Fitting a minibinder to the SIRV coat protein

The patch of SIRV coat protein covered by this binder is mostly helical, with a short loop at one edge. It mixes small and hydrophobic side chains with polar and charged ones, and the 73-residue binder lays its first and third helices across it. All structures and outcomes here are model predictions, and none comes from an experiment.

The target sequence is: MQTNVPKFTAVAEQVSAVLSQYGITGPNRAIYQGFGLKVARALNRLGGGPALVNMINGLKAYYISAFNANPTVLDAVTDIITGSPTGYVSGGSGHHHHHH

The starting binder is: MPKPYNEIELLVEIAEAFDELDKKKKITIDDIRRAYRRISNEYRDSPEALLSIKIQFQLEYKLSDEQIDSFLA

In silico complex, binder last:
């Protein structure tokens, strides 16, 4: 467990695929990718629980306010990273345990 | 030699840089500037990559345009 490179690669691929499904390109794509990286890094640090939820909710609010980000896209990005649906159901299977 | 734009590779490189900075007891403006300059130099021939790097660093460290533009001066 000495590196996060494989985890970040998978997250970056999944987030970028979701953004492509929403047709997000150009500078807006980088904004949502940045949000996804912050969520992924927070998940690695906090693991879960109320602290993670509070941080993600704060990040969503900031991105909506500062960048007029689409809440539906923020939720989809969050769900693909955390496996916790907020309007998107991952099937509840939890394919991998993502401890760092 | 400058890297061509690969959005996945770039995002991973940025995330690793942010994690490395997070290991410090105190992150200084100079630490952030050095990381920003290093990655920007690797992608210096790609305007799309440079814009993504700028956005990611601004979002992570809440930098104004004036602050981050000064990092490359």
């Amino acid at each position: 467990m000495q590196t996060n490179v494989p985890k970040f690669t998978a997250v970056a691929e999944q987030v970028s695929a979701v953004l492509s499904q929403y047709g997000i390109t150009g500078p807006n794509r980088a904004i949502y990718q940045g949000f996804g990286l912050k969520v992924a890094r927070a998940l690695n640090r906090l693991g879960g629980g109320p602290a993670l939820v509070n941080m993600i909710n704060g990040l969503k609010a900031y991105y909506i306010s500062a960048f007029n980000a689409n809440p539906t896209v923020l939720d989809a990005v969050t769900d693909i990273i955390t496996g916790s649906p907020t309007g998107y159901v991952s099937g509840g299977s939890g394919h991998h345990h993502h401890h760092h | 030699m400058p890297k061509p734009y690969n959005e996945i590779e770039l995002l991973v490189e940025i995330a690793e840089a942010f994690d490395e900075l997070d290991k410090k007891k105190k992150i200084t403006i100079d630490d952030i500037r050095r990381a920003y300059r290093r990655i920007s130099n690797e992608y210096r021939d790609s305007p799309e990559a440079l814009l993504s790097i700028k956005i990611q660093f601004q979002l992570e460290y809440k930098l104004s345009d004036e602050q981050i533009d000064s990092f490359l001066a």

Each round makes a swap or two in the reference, the best design so far, and is judged against it. Swaps always use the binder's numbering.

Computationally, the binder carrying p.Glu7Phe binds far less favorably than the reference. The binder's Glu7, on the first helix, forms a salt bridge with the target's Arg29 and a hydrogen bond to Gln33. Phenylalanine can supply neither, which may be why the complex no longer settles into a reliable arrangement. The starting design remains the reference.

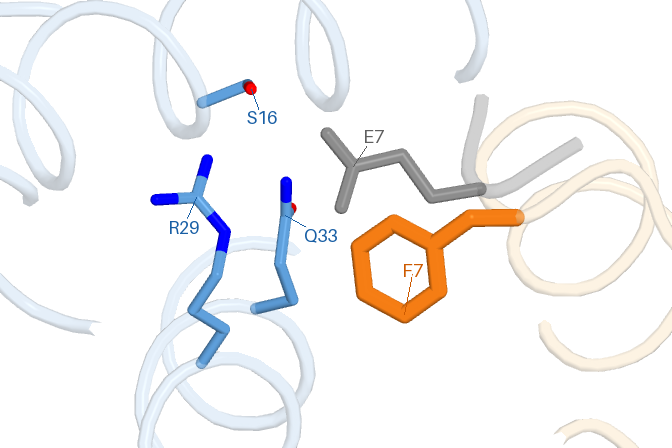
The p.Glu7Phe swap near the target's Ser16, Arg29 and Gln33, with the old side chain gray, the new one orange and target residues blue. Only one of the repeated predictions is pictured each time, with dashes for its possible hydrogen bonds; the text goes by what most predictions agree on, which may be fewer bonds.

Let's talk about p.Asp19Tyr with p.Ser52Val. The pair is predicted to hurt binding. On the first helix, tyrosine keeps the aspartate's contact with the target's Phe8 and adds Asn4, but gives up a salt bridge to Arg41. Binder position 52, on the third helix, only grazes the target's Ala30 either way, while the binder's Gln56 loses a hydrogen bond to the target's Gly34 backbone. The lost polar contacts may contribute, and neither swap is kept.

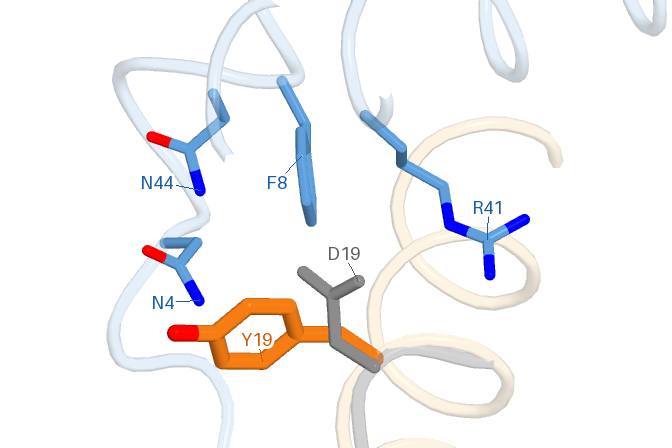
The p.Asp19Tyr swap with the target's Asn4, Phe8, Arg41 and Asn44.

Quick pass on p.Ile8Arg: it seems to hurt predicted binding badly. The binder's Ile8 rests against the target's Ala12 and Glu13. Arginine keeps only Glu13, with no salt bridge despite the opposite charges, and the binder also loses contacts with the target's Phe8, Arg41 and Tyr63. A long, charged chain probably fits this spot less well than a compact hydrophobic one, so isoleucine stays.

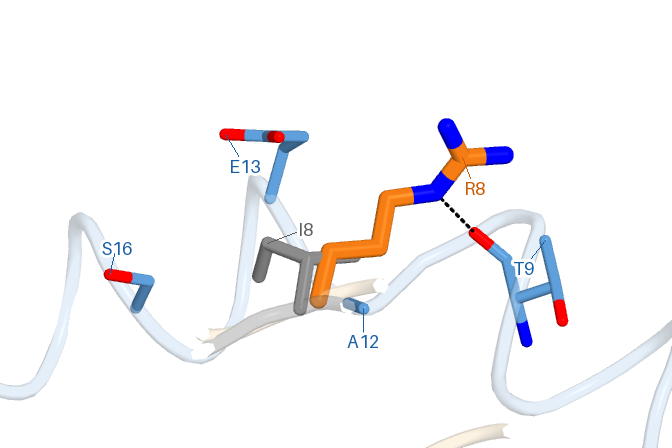
The p.Ile8Arg swap beside the target's Thr9, Ala12, Glu13 and Ser16.

Computationally, the binder carrying p.Glu7Tyr and p.Leu11Met binds much less favorably than the reference. Tyrosine hydrogen-bonds to the target's Ser16 and Arg29 but cannot form a salt bridge. The binder's Leu11 touches the target's Ala12, Gln33 and Leu37, whereas methionine holds only Gln33. The binder shifts, gaining third-helix contacts with the target's Tyr62 and Phe67 as its own Ile8 and Val12 lose contacts. That looks like a poor trade, and both swaps are dropped.

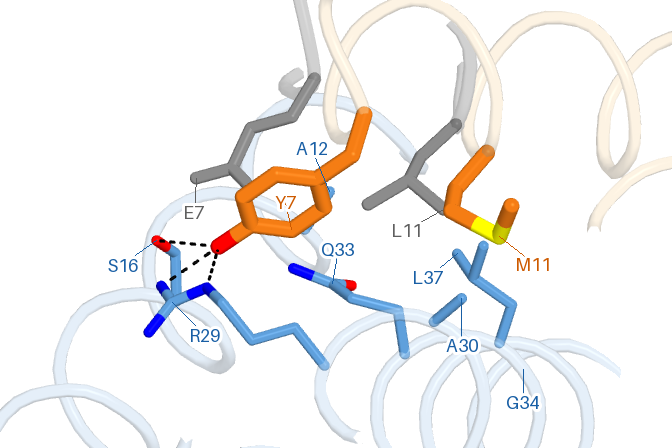
The p.Glu7Tyr and p.Leu11Met swaps among target residues including Ala12, Ser16, Arg29, Gln33 and Leu37.

Let's talk about p.Glu7Tyr with p.Glu16Ala. In the model, this hurts binding. Tyrosine now just leans on the target's Arg29, and binder position 16 only brushes the region around the target's Phe8 before and after. The binder moves, picking up the target's Thr3, Asn4 and Val5 but losing the salt bridge from its own Asp19 to Arg41. The new contacts apparently fail to repay the lost ones, and the reference stands.

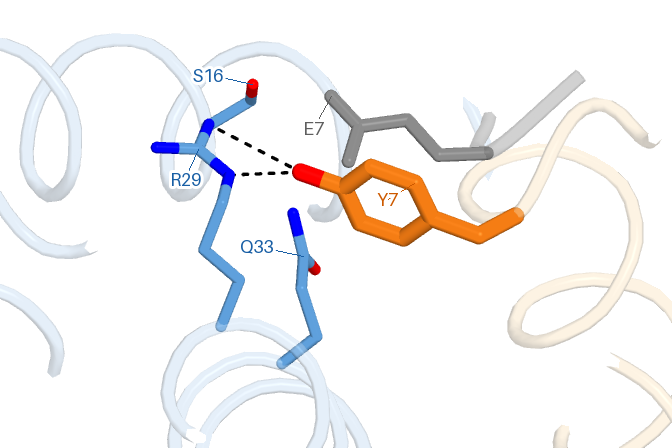
The p.Glu7Tyr swap with the target's Ser16, Arg29 and Gln33.

Quick pass on p.Glu60Arg: it looks very damaging to predicted binding. From the third helix, the binder's Glu60 forms salt bridges with both Lys38 and Arg41 of the target. Arginine puts a positive charge beside those two positive charges, and repulsion is a likely reason that the model cannot place the binder with any certainty. Glutamate stays.

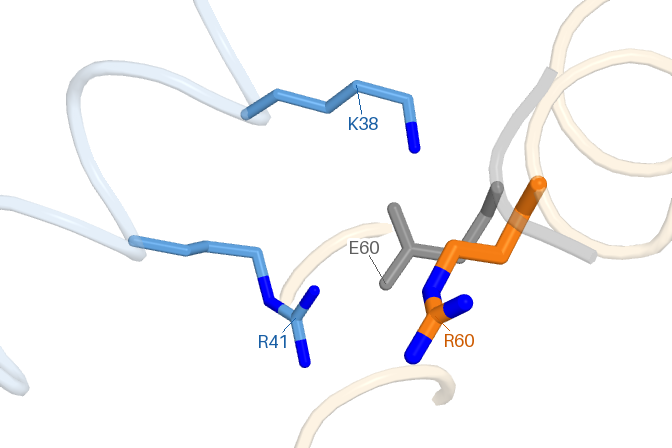
The p.Glu60Arg swap next to the target's Lys38 and Arg41.

Computationally, the binder carrying p.Asn41Asp binds comparably to the reference. This position is on the binder's second helix, and neither side chain makes lasting contact with the target. The added charge presumably has nothing to engage, and the swap is not carried forward.

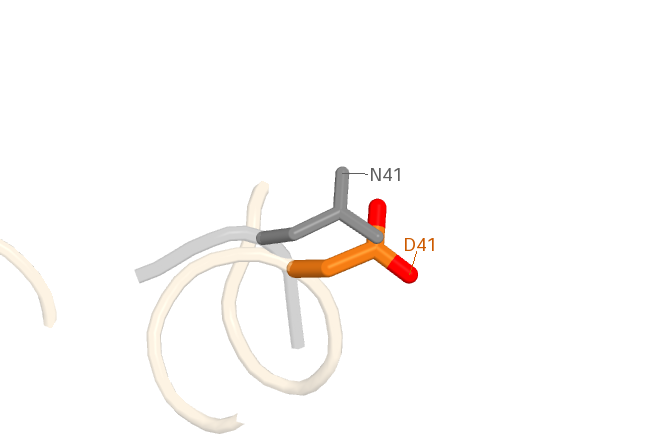
The p.Asn41Asp swap, with no target residue near enough to draw.

Let's talk about p.Glu7Gln with p.Ile55Tyr. Together they leave predicted binding about the same. Glutamine gives up the links to the target's Arg29 and Gln33 and sits against Ala30. On the third helix, tyrosine trades isoleucine's contacts with the target's Pro27, Ala30 and Ile31 for a light touch on Tyr62 and Phe67. The binder repositions, and its Asp19 and Asp22 find the target's Asn44 and Arg45, which may offset the losses. The reference is unchanged.

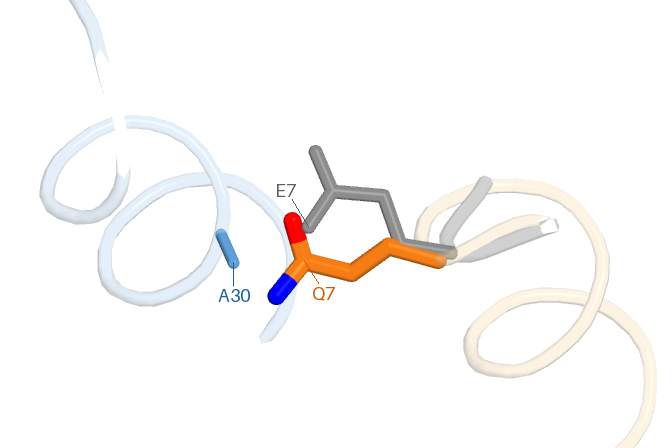
The p.Glu7Gln swap near the target's Ala30, with the old binder overlaid on the new pose.

Quick pass on p.Phe18Arg with p.Leu59Tyr: the pair seems to hurt predicted binding. The binder's Phe18, on the first helix, lies against the target's Arg41, so arginine brings like charges together. Its Leu59, on the third, nestles among the target's Ile31, Tyr63 and Phe67, and the bulkier tyrosine loses Tyr63. The binder's Gln56 also drops its bond to the target's Gly34 backbone. Either swap could be responsible, and neither is kept.

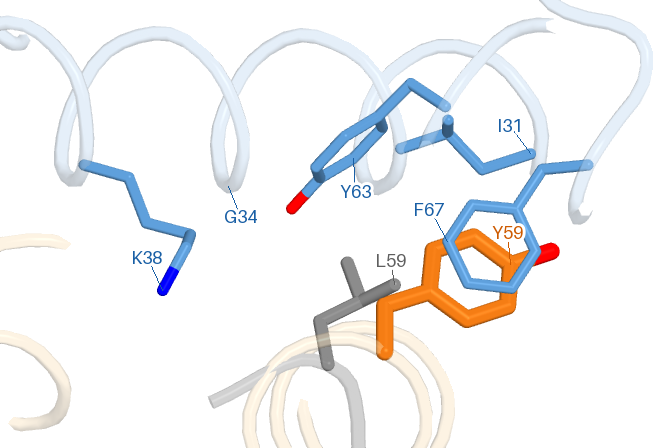
The p.Leu59Tyr swap among target residues including Ile31, Tyr63 and Phe67.

Computationally, the binder carrying p.Ile8Phe and p.Val12Asp binds far less favorably than the reference. The original side chains sit a helical turn apart, Ile8 covering the target's Ala12 and Glu13, and Val12 covering its Phe8 and Thr9. After the swaps, no dependable binding geometry emerges. The ring may be too bulky, or the aspartate costly to bury against a hydrophobic surface. Both are discarded.

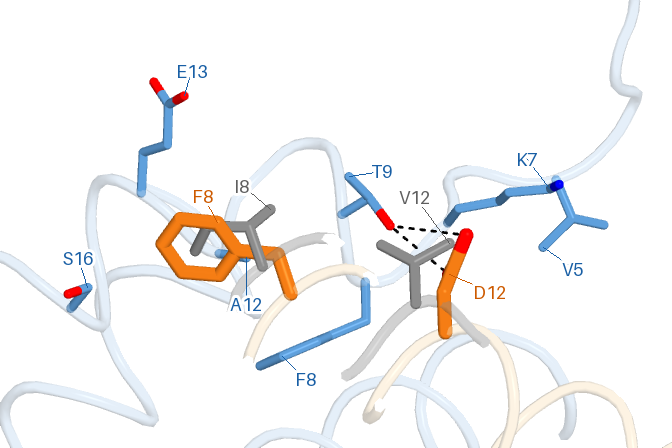
The p.Ile8Phe and p.Val12Asp swaps facing target residues including Phe8, Thr9, Ala12 and Glu13.

Let's talk about p.Glu7Asp with p.Ile55Val. These are predicted to hurt binding severely. Each shortens a side chain by one carbon. Aspartate keeps the salt bridge to the target's Arg29 but loses the hydrogen bond to Gln33, while valine keeps the target's Ala30 and loses Pro27 and Ile31. Reach seems to matter at one or both positions, so the longer residues stay.

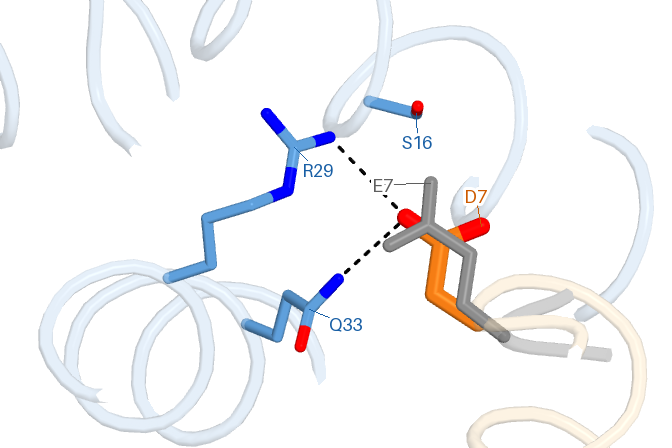
The p.Glu7Asp swap with the target's Ser16, Arg29 and Gln33.

Quick pass on p.Phe18Ser with p.Asp19Glu: the pair seems to help predicted binding. Serine only skims the target's Arg41, and glutamate retains aspartate's contact with the target's Phe8 and salt bridge to Arg41. The binder's Gln56 loses its hydrogen bonds to the target's Ala30 and Gly34 backbone. The contacts do not explain the gain, and neither swap can be credited alone. Both enter the new reference.

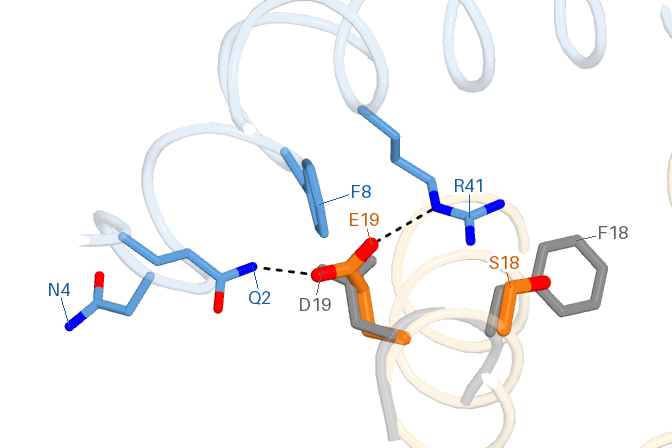
The p.Asp19Glu and p.Phe18Ser swaps near the target's Gln2, Asn4, Phe8 and Arg41.

Computationally, the binder carrying p.Ala15Gly binds more favorably than the reference. The binder's Ala15 touches the target's Phe8 and Leu37, which glycine hardly reaches. Around it, though, the binder's Glu7, Ile14 and Ser18 gain contacts with the target's Gln33, Leu37 and Arg41 respectively, even as Glu19 loses its salt bridge to Arg41. Glycine usually destabilizes a helix, but removing a methyl group here may let the helix settle closer. The swap joins the reference.

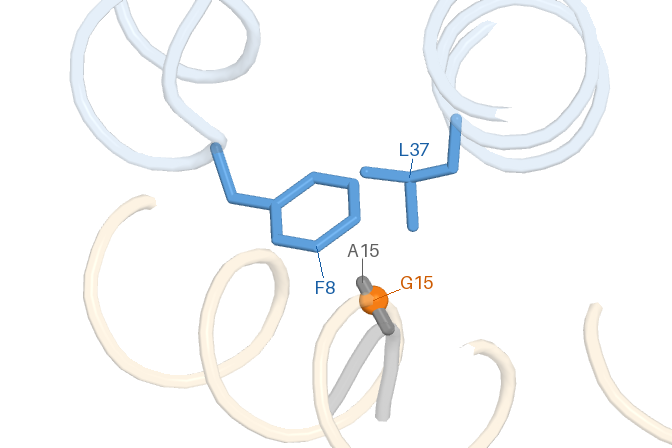
The p.Ala15Gly swap opposite the target's Phe8 and Leu37.

Let's talk about p.Ser18Tyr with p.Leu59Ile. The model says they help binding. Tyrosine spans the target's Leu37 and Arg41, where serine meets only Arg41, and isoleucine keeps leucine's partners, the target's Ile31, Tyr63 and Phe67. The binder's Gln56 gains a hydrogen bond to the target's Gln33, while a few other contacts come and go. The ring's wider coverage is a plausible contributor, though it is not tested alone. Both swaps are carried forward.

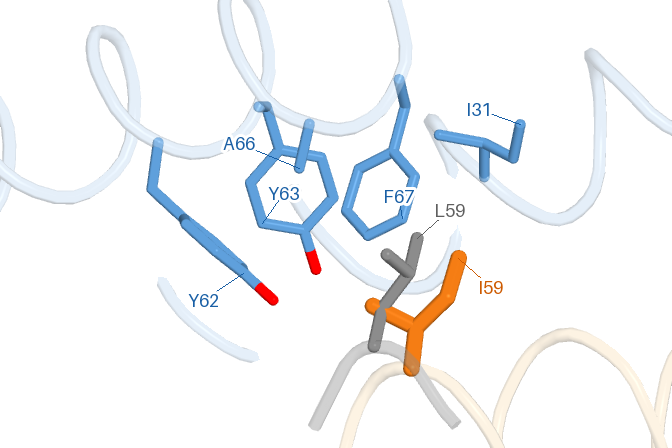
The p.Leu59Ile swap among target residues including Ile31, Tyr63 and Phe67.

Quick pass on p.Leu11Trp with p.Ile55Val: the pair seems to hurt predicted binding greatly. Tryptophan keeps leucine's partners, adds the target's Phe8, Val15 and Ser16, and hydrogen-bonds to the Gln33 backbone. Valine again loses the target's Pro27. New salt bridges form to the target's Arg41 and Arg45, so a shortage of contacts does not explain the result. The large ring may strain the fit, or the valine may be the problem. Neither is kept.

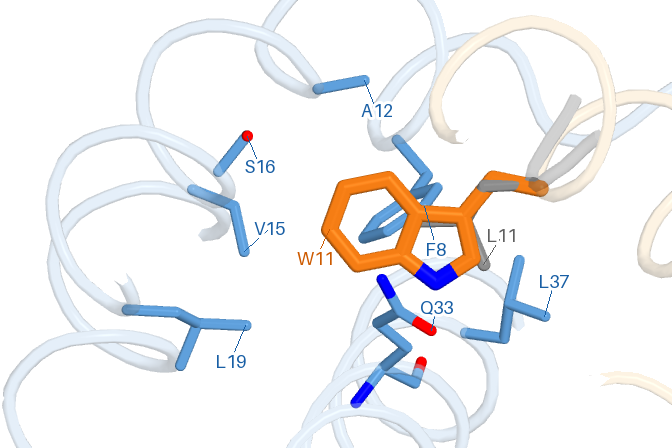
The p.Leu11Trp swap surrounded by target residues including Phe8, Ala12, Val15, Ser16, Gln33 and Leu37.

Computationally, the binder carrying p.Glu7Lys and p.Asp22Ala binds much less favorably than the reference. The binder's Glu7 now bonds to the target's Ser16 as well as Gln33 and Arg29, and its Asp22 forms a salt bridge with Arg41. Lysine reverses one charge and alanine removes the other, and the predicted docking becomes unreliable. Losing salt bridges at both ends of the first helix is a likely cause, and the reference holds.

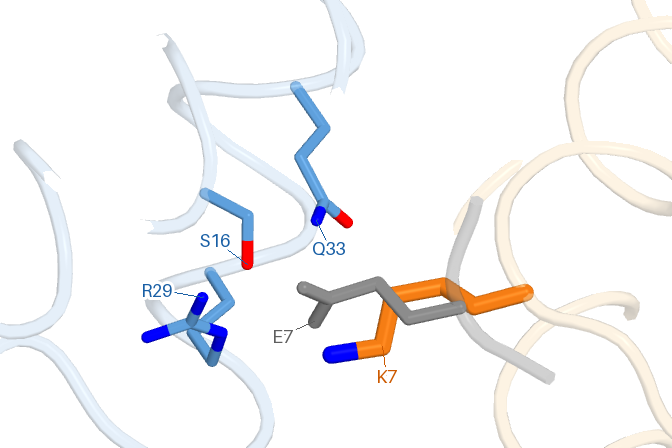
The p.Glu7Lys swap near the target's Ser16, Arg29 and Gln33.

The best design overall carries p.Ala15Gly, p.Phe18Tyr, p.Asp19Glu and p.Leu59Ile. It is predicted to bind far better than the starting binder, with a confidently modelled interface.

Its sequence is: MPKPYNEIELLVEIGEAYEELDKKKKITIDDIRRAYRRISNEYRDSPEALLSIKIQFQIEYKLSDEQIDSFLA

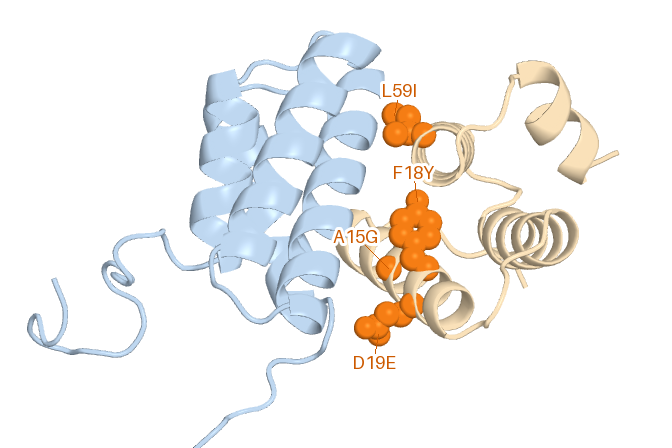
The whole final complex, with the target pale blue, the binder pale orange and side chains that differ from the start as orange spheres.

The predictions favor a binder that meets this target's positive charges with acids. Glutamate suits binder position 7, facing the target's Arg29, Gln33 and Ser16, and position 60, facing Lys38 and Arg41. The binder's Asp22 also pairs with Arg41, and its Glu19 ends up paired with the target's Lys7. Glutamine at 7 breaks even, but only with a second swap and a different pose.

Among those charges, the predictions favor medium-sized hydrophobic side chains: the binder's Ile8, Leu11 and Val12 over the target's Phe8, Ala12 and Leu37, Ile55 against Pro27 and Ala30, and Ile59 among Ile31, Tyr63 and Phe67. They also favor glycine at binder position 15 and accommodate tyrosine at 18, across the target's Leu37 and Arg41.

What they disfavor is positive charge at binder positions 7, 8, 18 or 60, aromatic rings at 7, 8, 11, 19 or 59, aspartate at 12 and valine at 55. Only the warnings against phenylalanine at 7 and arginine at 8 and 60 rest on single swaps, so the others are more tentative.